A glutamate on a helix of bacterial alkylmercury lyase sits at the centre of this site, where the CDR loops of the starting nanobody converge on it. Acidic residues follow it in the chain, and a hydrophobic patch lies alongside. Every structure and every judgement of binding here comes from computation, not from experiment.

Target: MAIDEAVHRLHDRLPLKGRQRQLDKELLQIHKAILRSFVERGYPLRKKEIAGMLSDTDVTKALVRLCEDDLLILDTQSEEPIGAYPMTMENTPHRLIVNGHEIHAMCALDALAVSPMFGIETQIDSHCHISGEPIYLRQKEMEILEAKPSLDVHVGIRWQTPTTCAAHSLCLEMIFLGDRDRMKEWQGSEMESREVFVLHEAVEFAAAFFVPLMEE

Starting nanobody: QVQLQESGGGLVQAGGSLRLSCTYSGQTRLIIPFGWFRQAPGKERETVATIKQITGGTQYADAVKGRFTISRDNAKDTVYLEMNSLKPEDTAVYYCASRRGSGGGGEYDNWGQGTQVTVSS

Predicted complex (target, then binder):
């Protein structure tokens, strides 16, 4: 599948940029500030910090507005921001080191997006979905500077049918695969629903989908 | 936690109408999208309709578009599903559900007990 076609397909299931575009100016600035905070500080903006950016809107209403479109995820107990695609404080399999901070990516494709979104070097520690073997990537923007076990790492996406997952904004499986053999094992005969990308294609895809969130 | 209570199910003739209600209580300041779901015998649970709190945006399964309407009344803390032109294939247990603003990807994690809708020919 061409990258442009894959980006369109993902947007149909997770229309982050389209939803961001519907935000008013104040909320748009807050959303971008939350994203920047992850890479600058190692955690998202706190509720109190968001409140300080609002002039006329109750902070609770602002948080709900972002959450209902999946632009923000809150911790269930503290109600503090904990995630914003592509990044999260939740302990996902996809660990990132950015500016000396440890954060996590939501999914495998998300992990590849952070470097091009912010123009910074990242280290990614994850695992092959099939074998459980470690995967390590060092990335600067669009370039993979180092890959373990090798540059034969793939990314898989399992597309969900819209009829069963329309209410779940992330009914997608996005994973790393250690090599072509693990990729073939994972994909099996499900070529229509399980799409695979070589590493450089996955980087292009991630950037095309996520970089626009940081643009004016 | 949000507590959910469905009502309004029952037996109805094909072509008839029903209105389901889902009353919610508990901590609802953090507005959580609500939805109606259904599960027919021997089938997987499927989305019927969803509604957002702030924007009011709705989504419907293709099978119910034009026949079902989801709405909410914030003064009564209630979400409704108006079902018109009912068909035998609409027979299912209908669930109201909500999601909290956490939990990695907005999964619906708070469910009512369900209410039976049976449409006879």
């Amino acid at each position: 599948m061409a990258i442009d076609e894959a980006v369109h397909r993902l947007h149909d299931r997770l229309p982050l940029k389209g939803r961001q575009r519907q935000l008013d100016k104040e909320l748009l600035q807050i959303h971008k500030a939350i994203l920047r905070s992850f890479v600058e500080r190692g955690y998202p903006l706190r509720k109190k910090e968001i409140a300080g950016m609002l002039s006329d809107t109750d902070v609770t209403k602002a948080l709900v507005r972002l959450c209902e479109d999946d632009l923000l995820i809150l911790d269930t107990q503290s109600e503090e921001p904990i995630g914003a695609y592509p990044m999260t404080m939740e302990n996902t399999p996809h660990r990132l080191i950015v500016n000396g901070h440890e954060i996590h990516a939501m999914c495998a494709l998300d992990a590849l997006a952070v470097s091009p979104m912010f123009g910074i070097e990242t280290q990614i520690d994850s695992h092959c979905h099939i074998s459980g073997e470690p995967i390590y990537l060092r990335q600067k923007e669009m370039e993979i500077l180092e890959a373990k076990p090798s540059l034969d790492v793939h990314v898989g996406i399992r597309w969900q049918t819209p009829t069963t997952c329309a209410a779940h904004s992330l009914c997608l499986e996005m994973i790393f695969l250690g090599d072509r053999d693990r990729m073939k094992e994972w994909q099996g005969s499900e070529m229509e629903s399980r799409e695979v990308f070589v590493l450089h294609e996955a980087v292009e895809f991630a950037a095309a989908f996520f970089v626009p969130l940081m643009e004016e | 936690q949000v507590q959910l209570q469905e009502s309004g199910g029952g037996l109805v003739q094909a072509g008839g109408s029903l209105r389901l209600s889902c009353t919610y209580s508990g901590q609802t300041r953090l507005i959580i999208p609500f939805g109606w779901f259904r599960q027919a015998p021997g089938k997987e649970r499927e989305t019927v309709a969803t509604i957002k709190q702030i924007t009011g945006g709705t989504q419907y399964a293709d099978a119910v578009k034009g026949r079902f309407t989801i709405s909410r009344d914030n003064a009564k803390d209630t979400v409704y599903l108006e079902m018109n032109s009912l068909k035998p294939e609409d027979t299912a247990v209908y669930y109201c559900a909500s999601r909290r603003g956490s939990g990695g990807g907005g999964e619906y994690d708070n469910w009512g007990q369900g209410t039976q809708v049976t449409v006879s020919s």

Numbering runs sequentially along each chain, without an antibody scheme, and the central glutamate is target Glu68. All replacements are in the binder, and each trial is compared with the current lead, initially the starting nanobody.

## Trial 1: Gly101 and Gly103

CDR3 receives alanine in place of Gly101 and valine in place of Gly103. Gly101 shares a backbone hydrogen bond with target Leu74, while Gly103 grazes target Ile73 and Glu90. Predicted binding of the target improves after these replacements, and this becomes the current lead.

Ala101 keeps the bond and nestles against target Cys67 and Leu74, whereas Val103 finds no lasting partner. Binder Arg29 gains a salt bridge to target Glu79, and Ser102 a hydrogen bond to target Thr76. The new methyl plausibly fills a small hydrophobic gap, though neither replacement is tested alone.

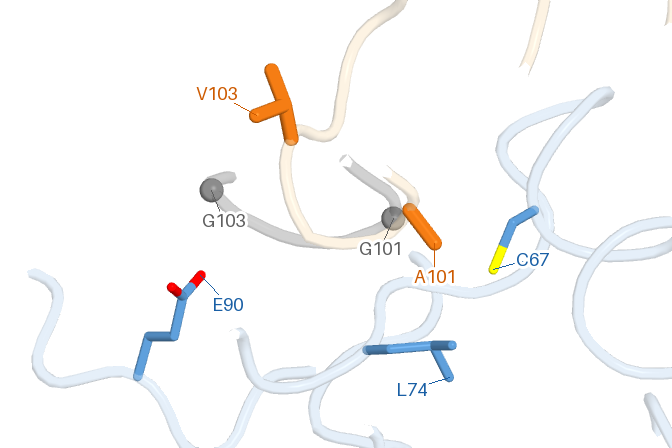
Alanine in place of Gly101 and valine in place of Gly103, with old side chains gray, new ones orange, and target Cys67, Leu74 and Glu90 blue. The close-ups each come from a single predicted structure, whose polar contacts are dashed; the text counts only contacts that most of the models share.

## Trial 2: Arg99 and Tyr108

Glycine goes in place of Arg99 and histidine in place of Tyr108. Arg99 forms a salt bridge with target Asp70 and a hydrogen bond to the target Cys67 backbone; Tyr108 skims target Ala166 and Ala167. With this pair, modelled binding weakens sharply, and both are discarded.

Neither new residue holds a contact, the binder shifts, and the backbone bond to target Leu74 is among those lost. Removing the arginine is the likelier cause.

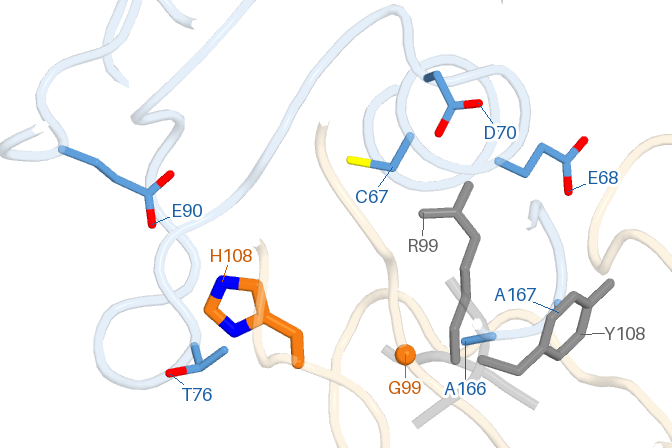
Glycine in place of Arg99 and histidine in place of Tyr108, with target Cys67, Asp70, Ala166 and Ala167.

## Trial 3: Ile32

CDR1 takes alanine in place of Ile32, which rests against target Val64, Cys67 and Glu68. Against the target, this makes for an essentially unchanged binder in the prediction, so the current lead stays.

Ala32 reaches only target Glu68, suggesting that the larger side chain's extra packing brings little net benefit.

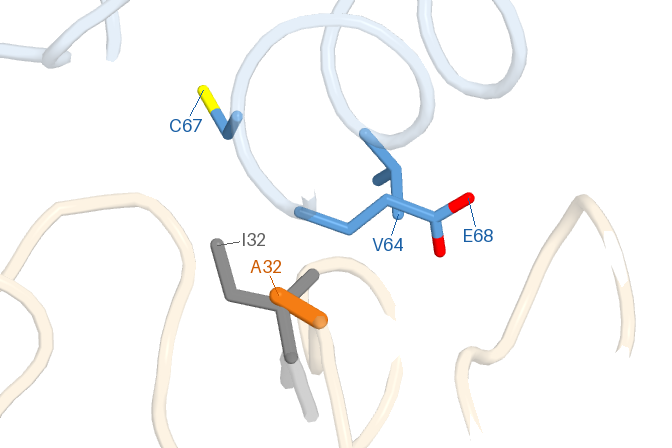
Alanine in place of Ile32, with target Val64, Cys67 and Glu68.

## Trial 4: Ser102

Next comes glycine in place of Ser102, which touches and hydrogen-bonds to target Thr76. The computed verdict on binding is steady, and the replacement is not kept.

Gly102 only brushes target Ile73, Leu74 and Thr76, and binder Arg99 and Ala101 lose hydrogen bonds to the target backbone. The contacts do not explain why this costs so little.

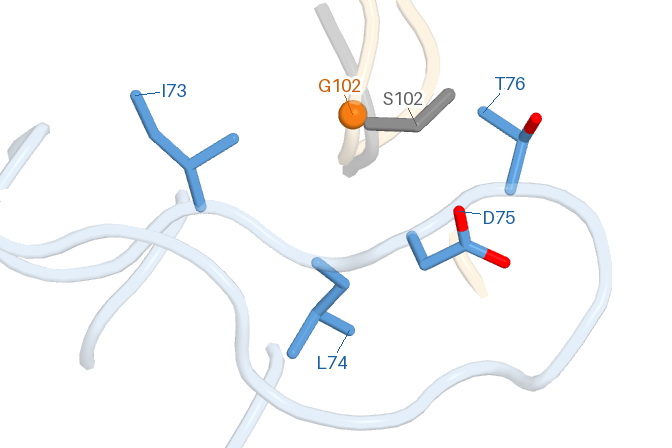
Glycine in place of Ser102, with target Ile73, Leu74 and Thr76.

## Trial 5: Arg99

Glutamine in place of Arg99 alters the partner of target Asp70 and the Cys67 backbone. Predicted binding deteriorates after this replacement, so arginine stays.

Gln99 makes no stable contact, and binder Arg29 loses its hydrogen bond to target Thr60. Shorter and neutral, glutamine cannot form a salt bridge. Together with trial 2, this suggests that the position needs reach and positive charge.

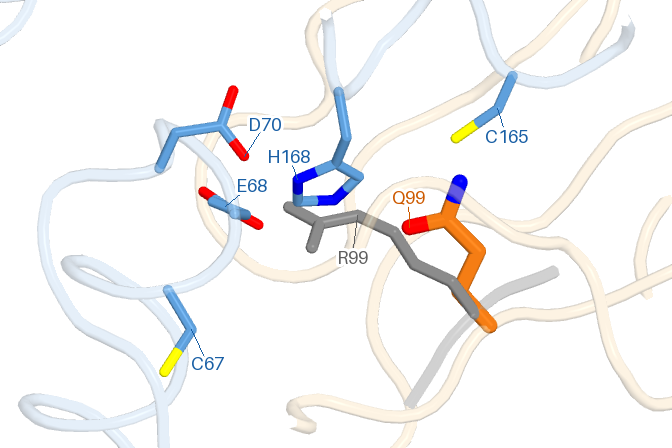
Glutamine in place of Arg99, with target Cys67, Glu68 and Asp70.

## Trial 6: Ile32 and Gly104

Alanine in place of Ile32 returns, alongside methionine in place of Gly104. Ile32 lies against target Val64, Cys67 and Glu68, and Gly104 grazes target Asp70 and Ile73. With both replacements, modelled binding holds steady, and the current lead stands.

Ala32 again keeps only target Glu68. Met104 just reaches target Glu90 and His168, probably burying too little surface to matter.

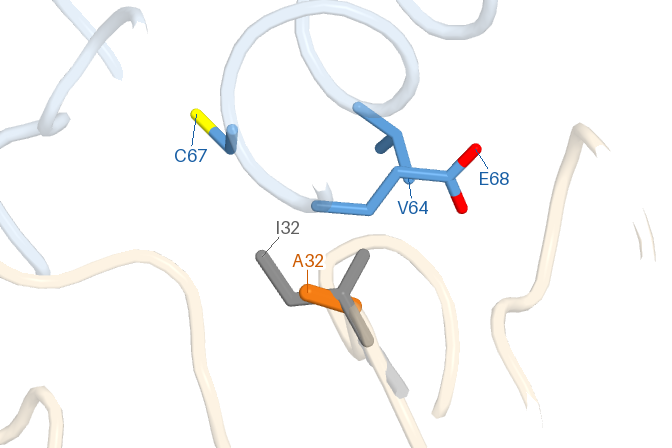
Alanine in place of Ile32 in the paired variant, with target Val64, Cys67 and Glu68.

## Trial 7: Thr55

CDR2 receives asparagine in place of Thr55, which leans on target Arg65 and hydrogen-bonds to target Glu68 through both backbone and side chain. This makes for a worse predicted binder and is dropped.

Asn55 retains only the backbone bond. Threonine apparently places its hydroxyl and methyl where they are useful, a geometry that another polar residue need not reproduce.

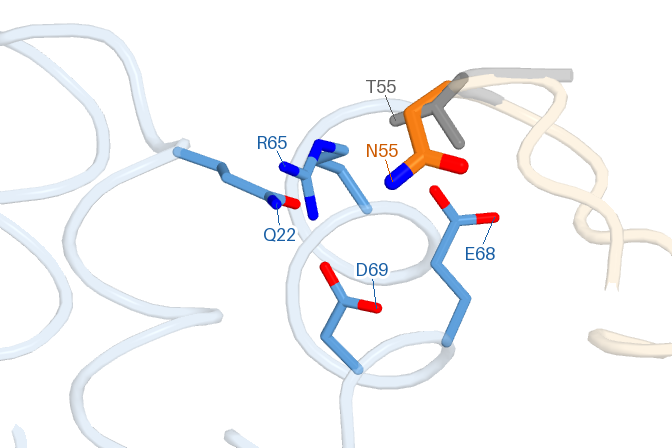
Asparagine in place of Thr55, with target Arg65, Glu68 and Asp69.

## Trial 8: Ile31

Phenylalanine goes in place of Ile31, which has only glancing contact with target Val64. The computed verdict is weaker binding, and isoleucine remains.

Phe31 engages target Val64 no better. The binder Gly105 backbone gains a hydrogen bond to target Tyr85, but Arg29 and Arg99 lose theirs to target Thr60 and Cys67. The ring may disturb the arrangement of the loops.

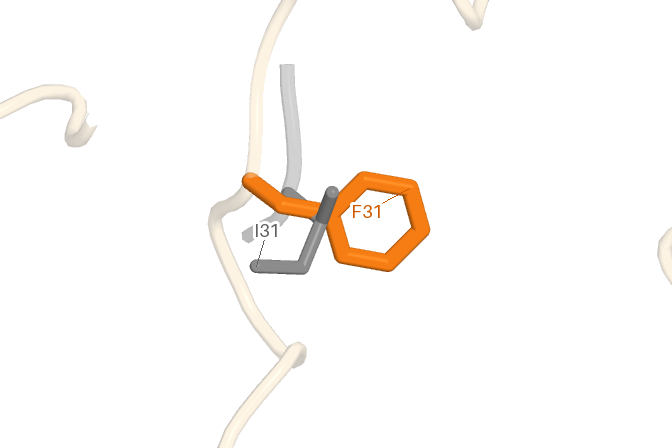
Phenylalanine in place of Ile31, with no target residue near enough to draw.

## Trial 9: Pro33 and Gly104

Valine in place of Pro33 accompanies methionine in place of Gly104. In the current lead, Pro33 has no consistent target contact, and Gly104 skims target Asp70 and Ile73. Predicted binding improves after the pair, which is carried forward.

Met104 now settles against target Glu90 and Met106, although binder Arg99 loses its bond to target Cys67. Val33 has no regular partner, so any contribution is probably indirect, perhaps through release of proline's backbone constraint.

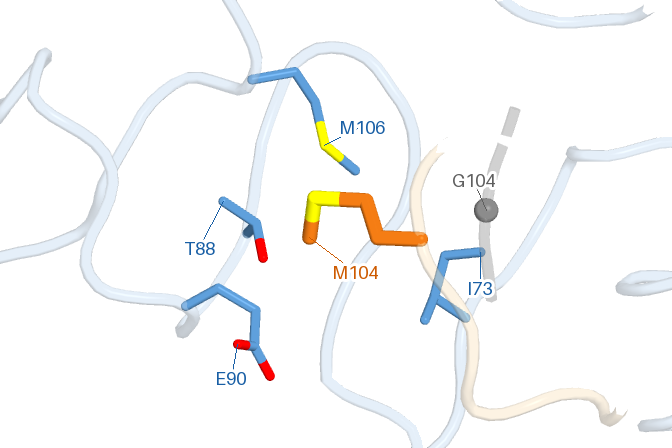
Methionine in place of Gly104, with target Ile73, Glu90 and Met106.

## Trial 10: Ile32 beside Val33

Alanine in place of Ile32 is tried on the new lead, where isoleucine still meets target Val64, Cys67 and Glu68. With this replacement, modelled binding improves, and Ala32 joins the current lead.

Ala32 again touches only target Glu68. Binder Arg29 settles onto target Thr60 and gives up target Glu79, while Leu30 leaves target Leu74. This design differs from that of trial 6 only by Val33, so valine helps in this setting, possibly by changing how CDR1 sits. A neutral replacement can become useful once its surroundings change.

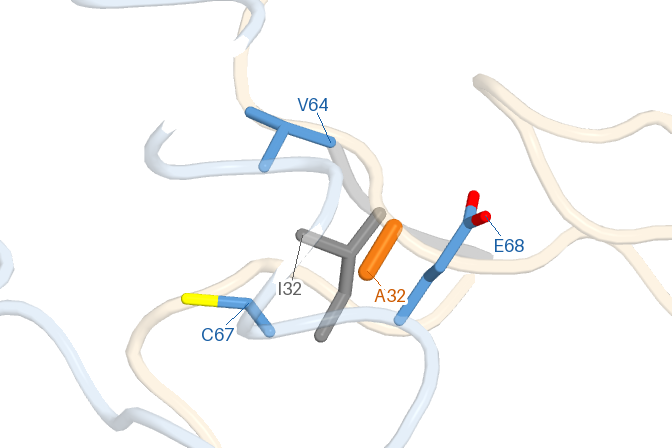
Alanine in place of Ile32, shown with target Val64, Cys67 and Glu68.

## Trial 11: Ala101 and Met104

Phenylalanine goes in place of Ala101 and leucine in place of Met104. Ala101 fits against target Cys67 and Leu74, and Met104 currently against target Ile73 and Leu170. The pair makes for a far worse binder in the model and is rejected.

Phe101 contacts target Leu74 and Glu79 but not Cys67, Leu104 meets target Met106, and binder Ser102 comes off target Thr76. The ring may be too large for alanine's niche, though leucine could share the blame.

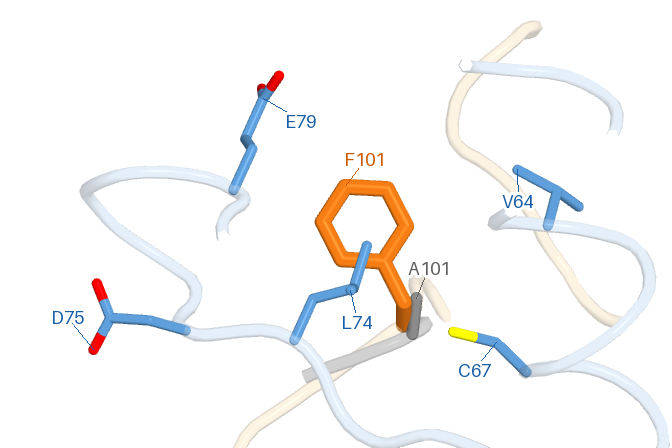
Phenylalanine in place of Ala101, with target Cys67, Leu74 and Glu79.

## Trial 12: Lys52 and Glu107

Asparagine in place of Lys52 comes with phenylalanine in place of Glu107. Lys52 lies along target Glu68 and forms a salt bridge with target Asp69, despite the like charge of target Arg19 nearby. Glu107 grazes target Ala166. The computed verdict is much weaker binding, and neither is kept.

The model cannot place this variant reliably, so its contacts are unknown. Losing the salt bridge is a plausible cause, but the added ring cannot be excluded.

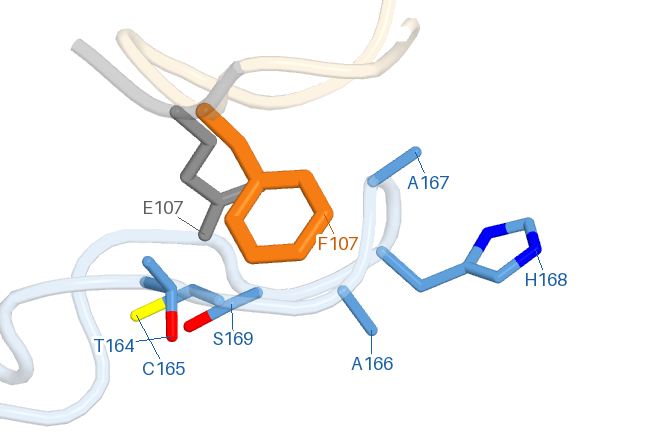
Phenylalanine in place of Glu107, overlaid on the earlier design's pose, with target Thr164 through Ser169.

## Trial 13: Gln53

CDR2 takes arginine in place of Gln53, which touches target Val64 and bonds through its backbone to target Glu68. Predicted binding remains comparable after the replacement, and glutamine stays.

Arg53 keeps the bond but leaves target Val64, while binder Arg29 and Leu30 regain target Glu79 and Leu74. The tolerance probably reflects a key interaction that belongs to the backbone.

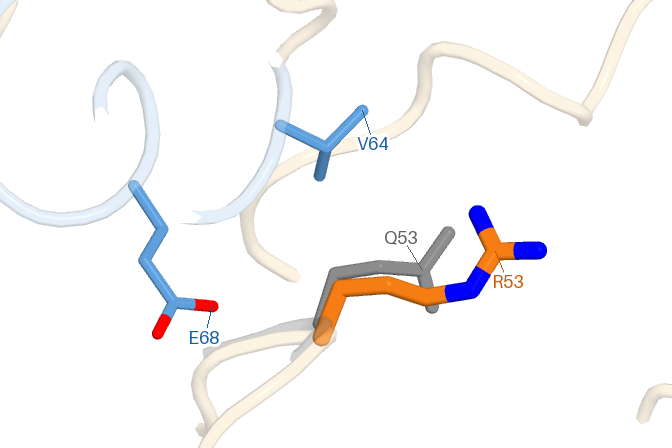
Arginine in place of Gln53, with target Val64 and Glu68.

## Trial 14: Arg29

Histidine goes in place of Arg29, which rests on target Thr60 and hydrogen-bonds to it. With histidine, modelled binding holds steady, and the current lead is unchanged.

His29 merely brushes target Thr60, Val64 and Glu79, while binder Met104 picks up target Tyr85. The arginine's contacts appear dispensable.

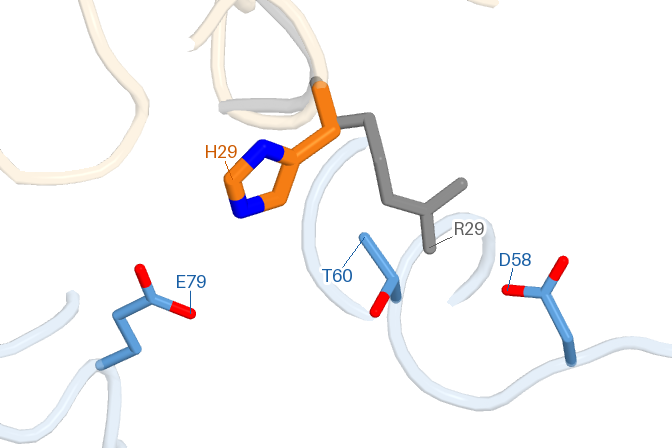
Histidine in place of Arg29, with target Asp58, Thr60 and Glu79.

## Trial 15: Thr28 and Glu107

Valine in place of Thr28 is paired with glycine in place of Glu107. Thr28 has no lasting target contact, and Glu107 skims target Ala166. Together they make for a better predicted binder, which becomes the current lead.

Val28 finds no partner, Gly107 grazes target Ala167, and binder Arg29 loses its hydrogen bond to target Thr60. These contacts do not explain the gain. Removing negative charge near an acidic site might help, but neither replacement is isolated.

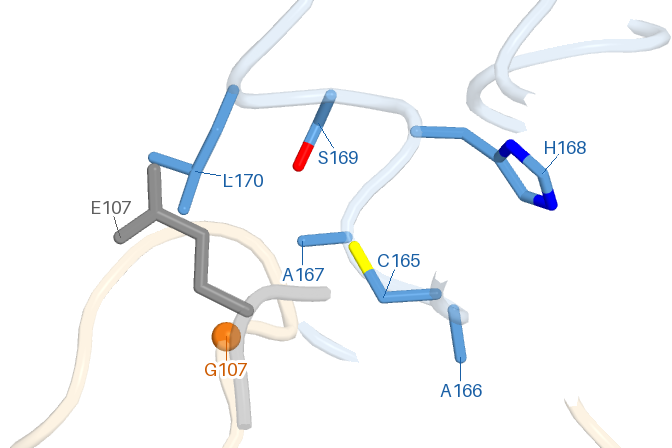
Glycine in place of Glu107, with target Cys165 through Leu170.

## Trial 16: Ile31 again

Lysine goes in place of Ile31, still only at the fringe of target Val64. The computed verdict is far weaker binding, so isoleucine is retained.

Lys31 makes the same marginal contact, leaving the loss unexplained by the interface. Since phenylalanine also does poorly here, isoleucine may support the shape of CDR1 itself.

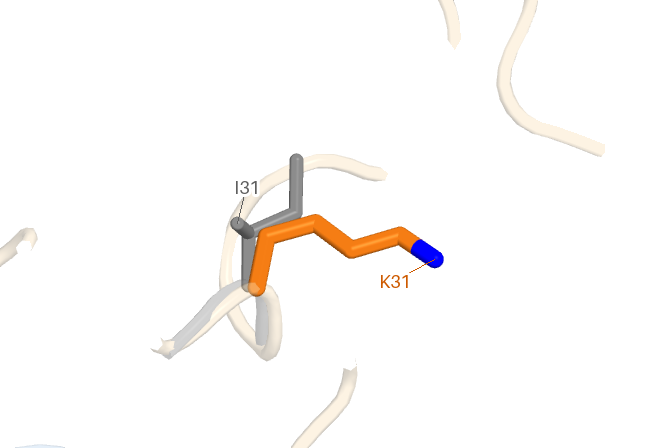
Lysine in place of Ile31, with no target residue close enough to show.

## Trial 17: Gly106

CDR3 receives leucine in place of Gly106, which lightly touches target Ala166, Ala167 and Ser169. Predicted binding remains comparable after this replacement, and it is not adopted.

Leu106 only grazes target Pro162 and Cys165, apparently finding no pocket to fill.

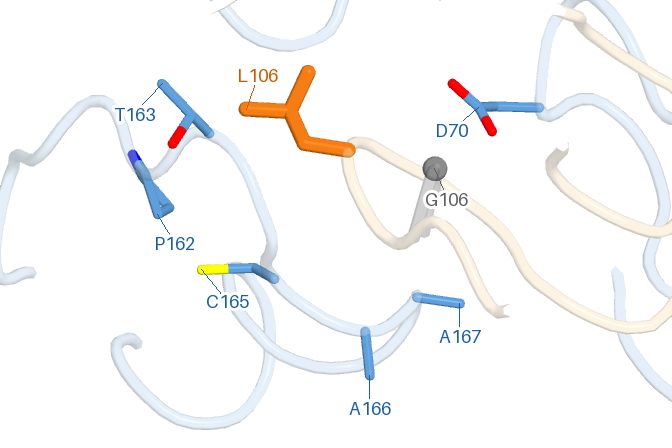
Leucine in place of Gly106, with target Pro162, Cys165, Ala166 and Ala167.

## What the target asks of a binder

The best design is that of trial 15, with a confidently modelled interface and predicted binding far better than at the start. It carries Val28, Ala32, Val33, Ala101, Val103, Met104 and Gly107.

Final nanobody: QVQLQESGGGLVQAGGSLRLSCTYSGQVRLIAVFGWFRQAPGKERETVATIKQITGGTQYADAVKGRFTISRDNAKDTVYLEMNSLKPEDTAVYYCASRRASVMGGGYDNWGQGTQVTVSS

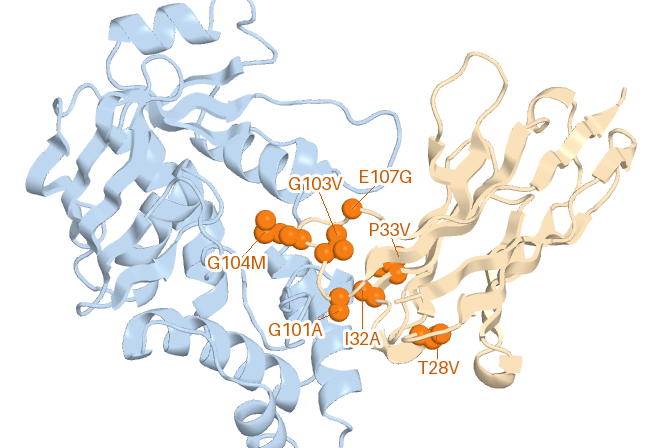
The final complex, with the target pale blue, the binder pale orange, and side chains that differ from the start as orange spheres.

The predictions favor a binder that grips target Glu68 with the backbone of positions 53 to 55 and the hydroxyl of Thr55, while Ile54 covers the helix at target Lys61, Val64 and Arg65. They favor long, positive side chains for the neighbouring acids: Arg99 for target Asp70 and, less certainly, Lys52 for target Asp69.

On the hydrophobic surface, the favored designs put a small alanine at 101, backbone-bonded to target Leu74, and a flexible methionine at 104 against target Ile73 and Met106. In CDR1 they pair Ala32 with Val33. Binder positions 29, 53, 102 and 106 tolerate the replacements tried.

The predictions argue against short, neutral residues at 99, asparagine at 55, and aromatic or positive side chains at 31, however little that residue touches the target. Bulk at 101 or 107 and loss of charge at 52 also look risky, although each is seen only alongside another replacement.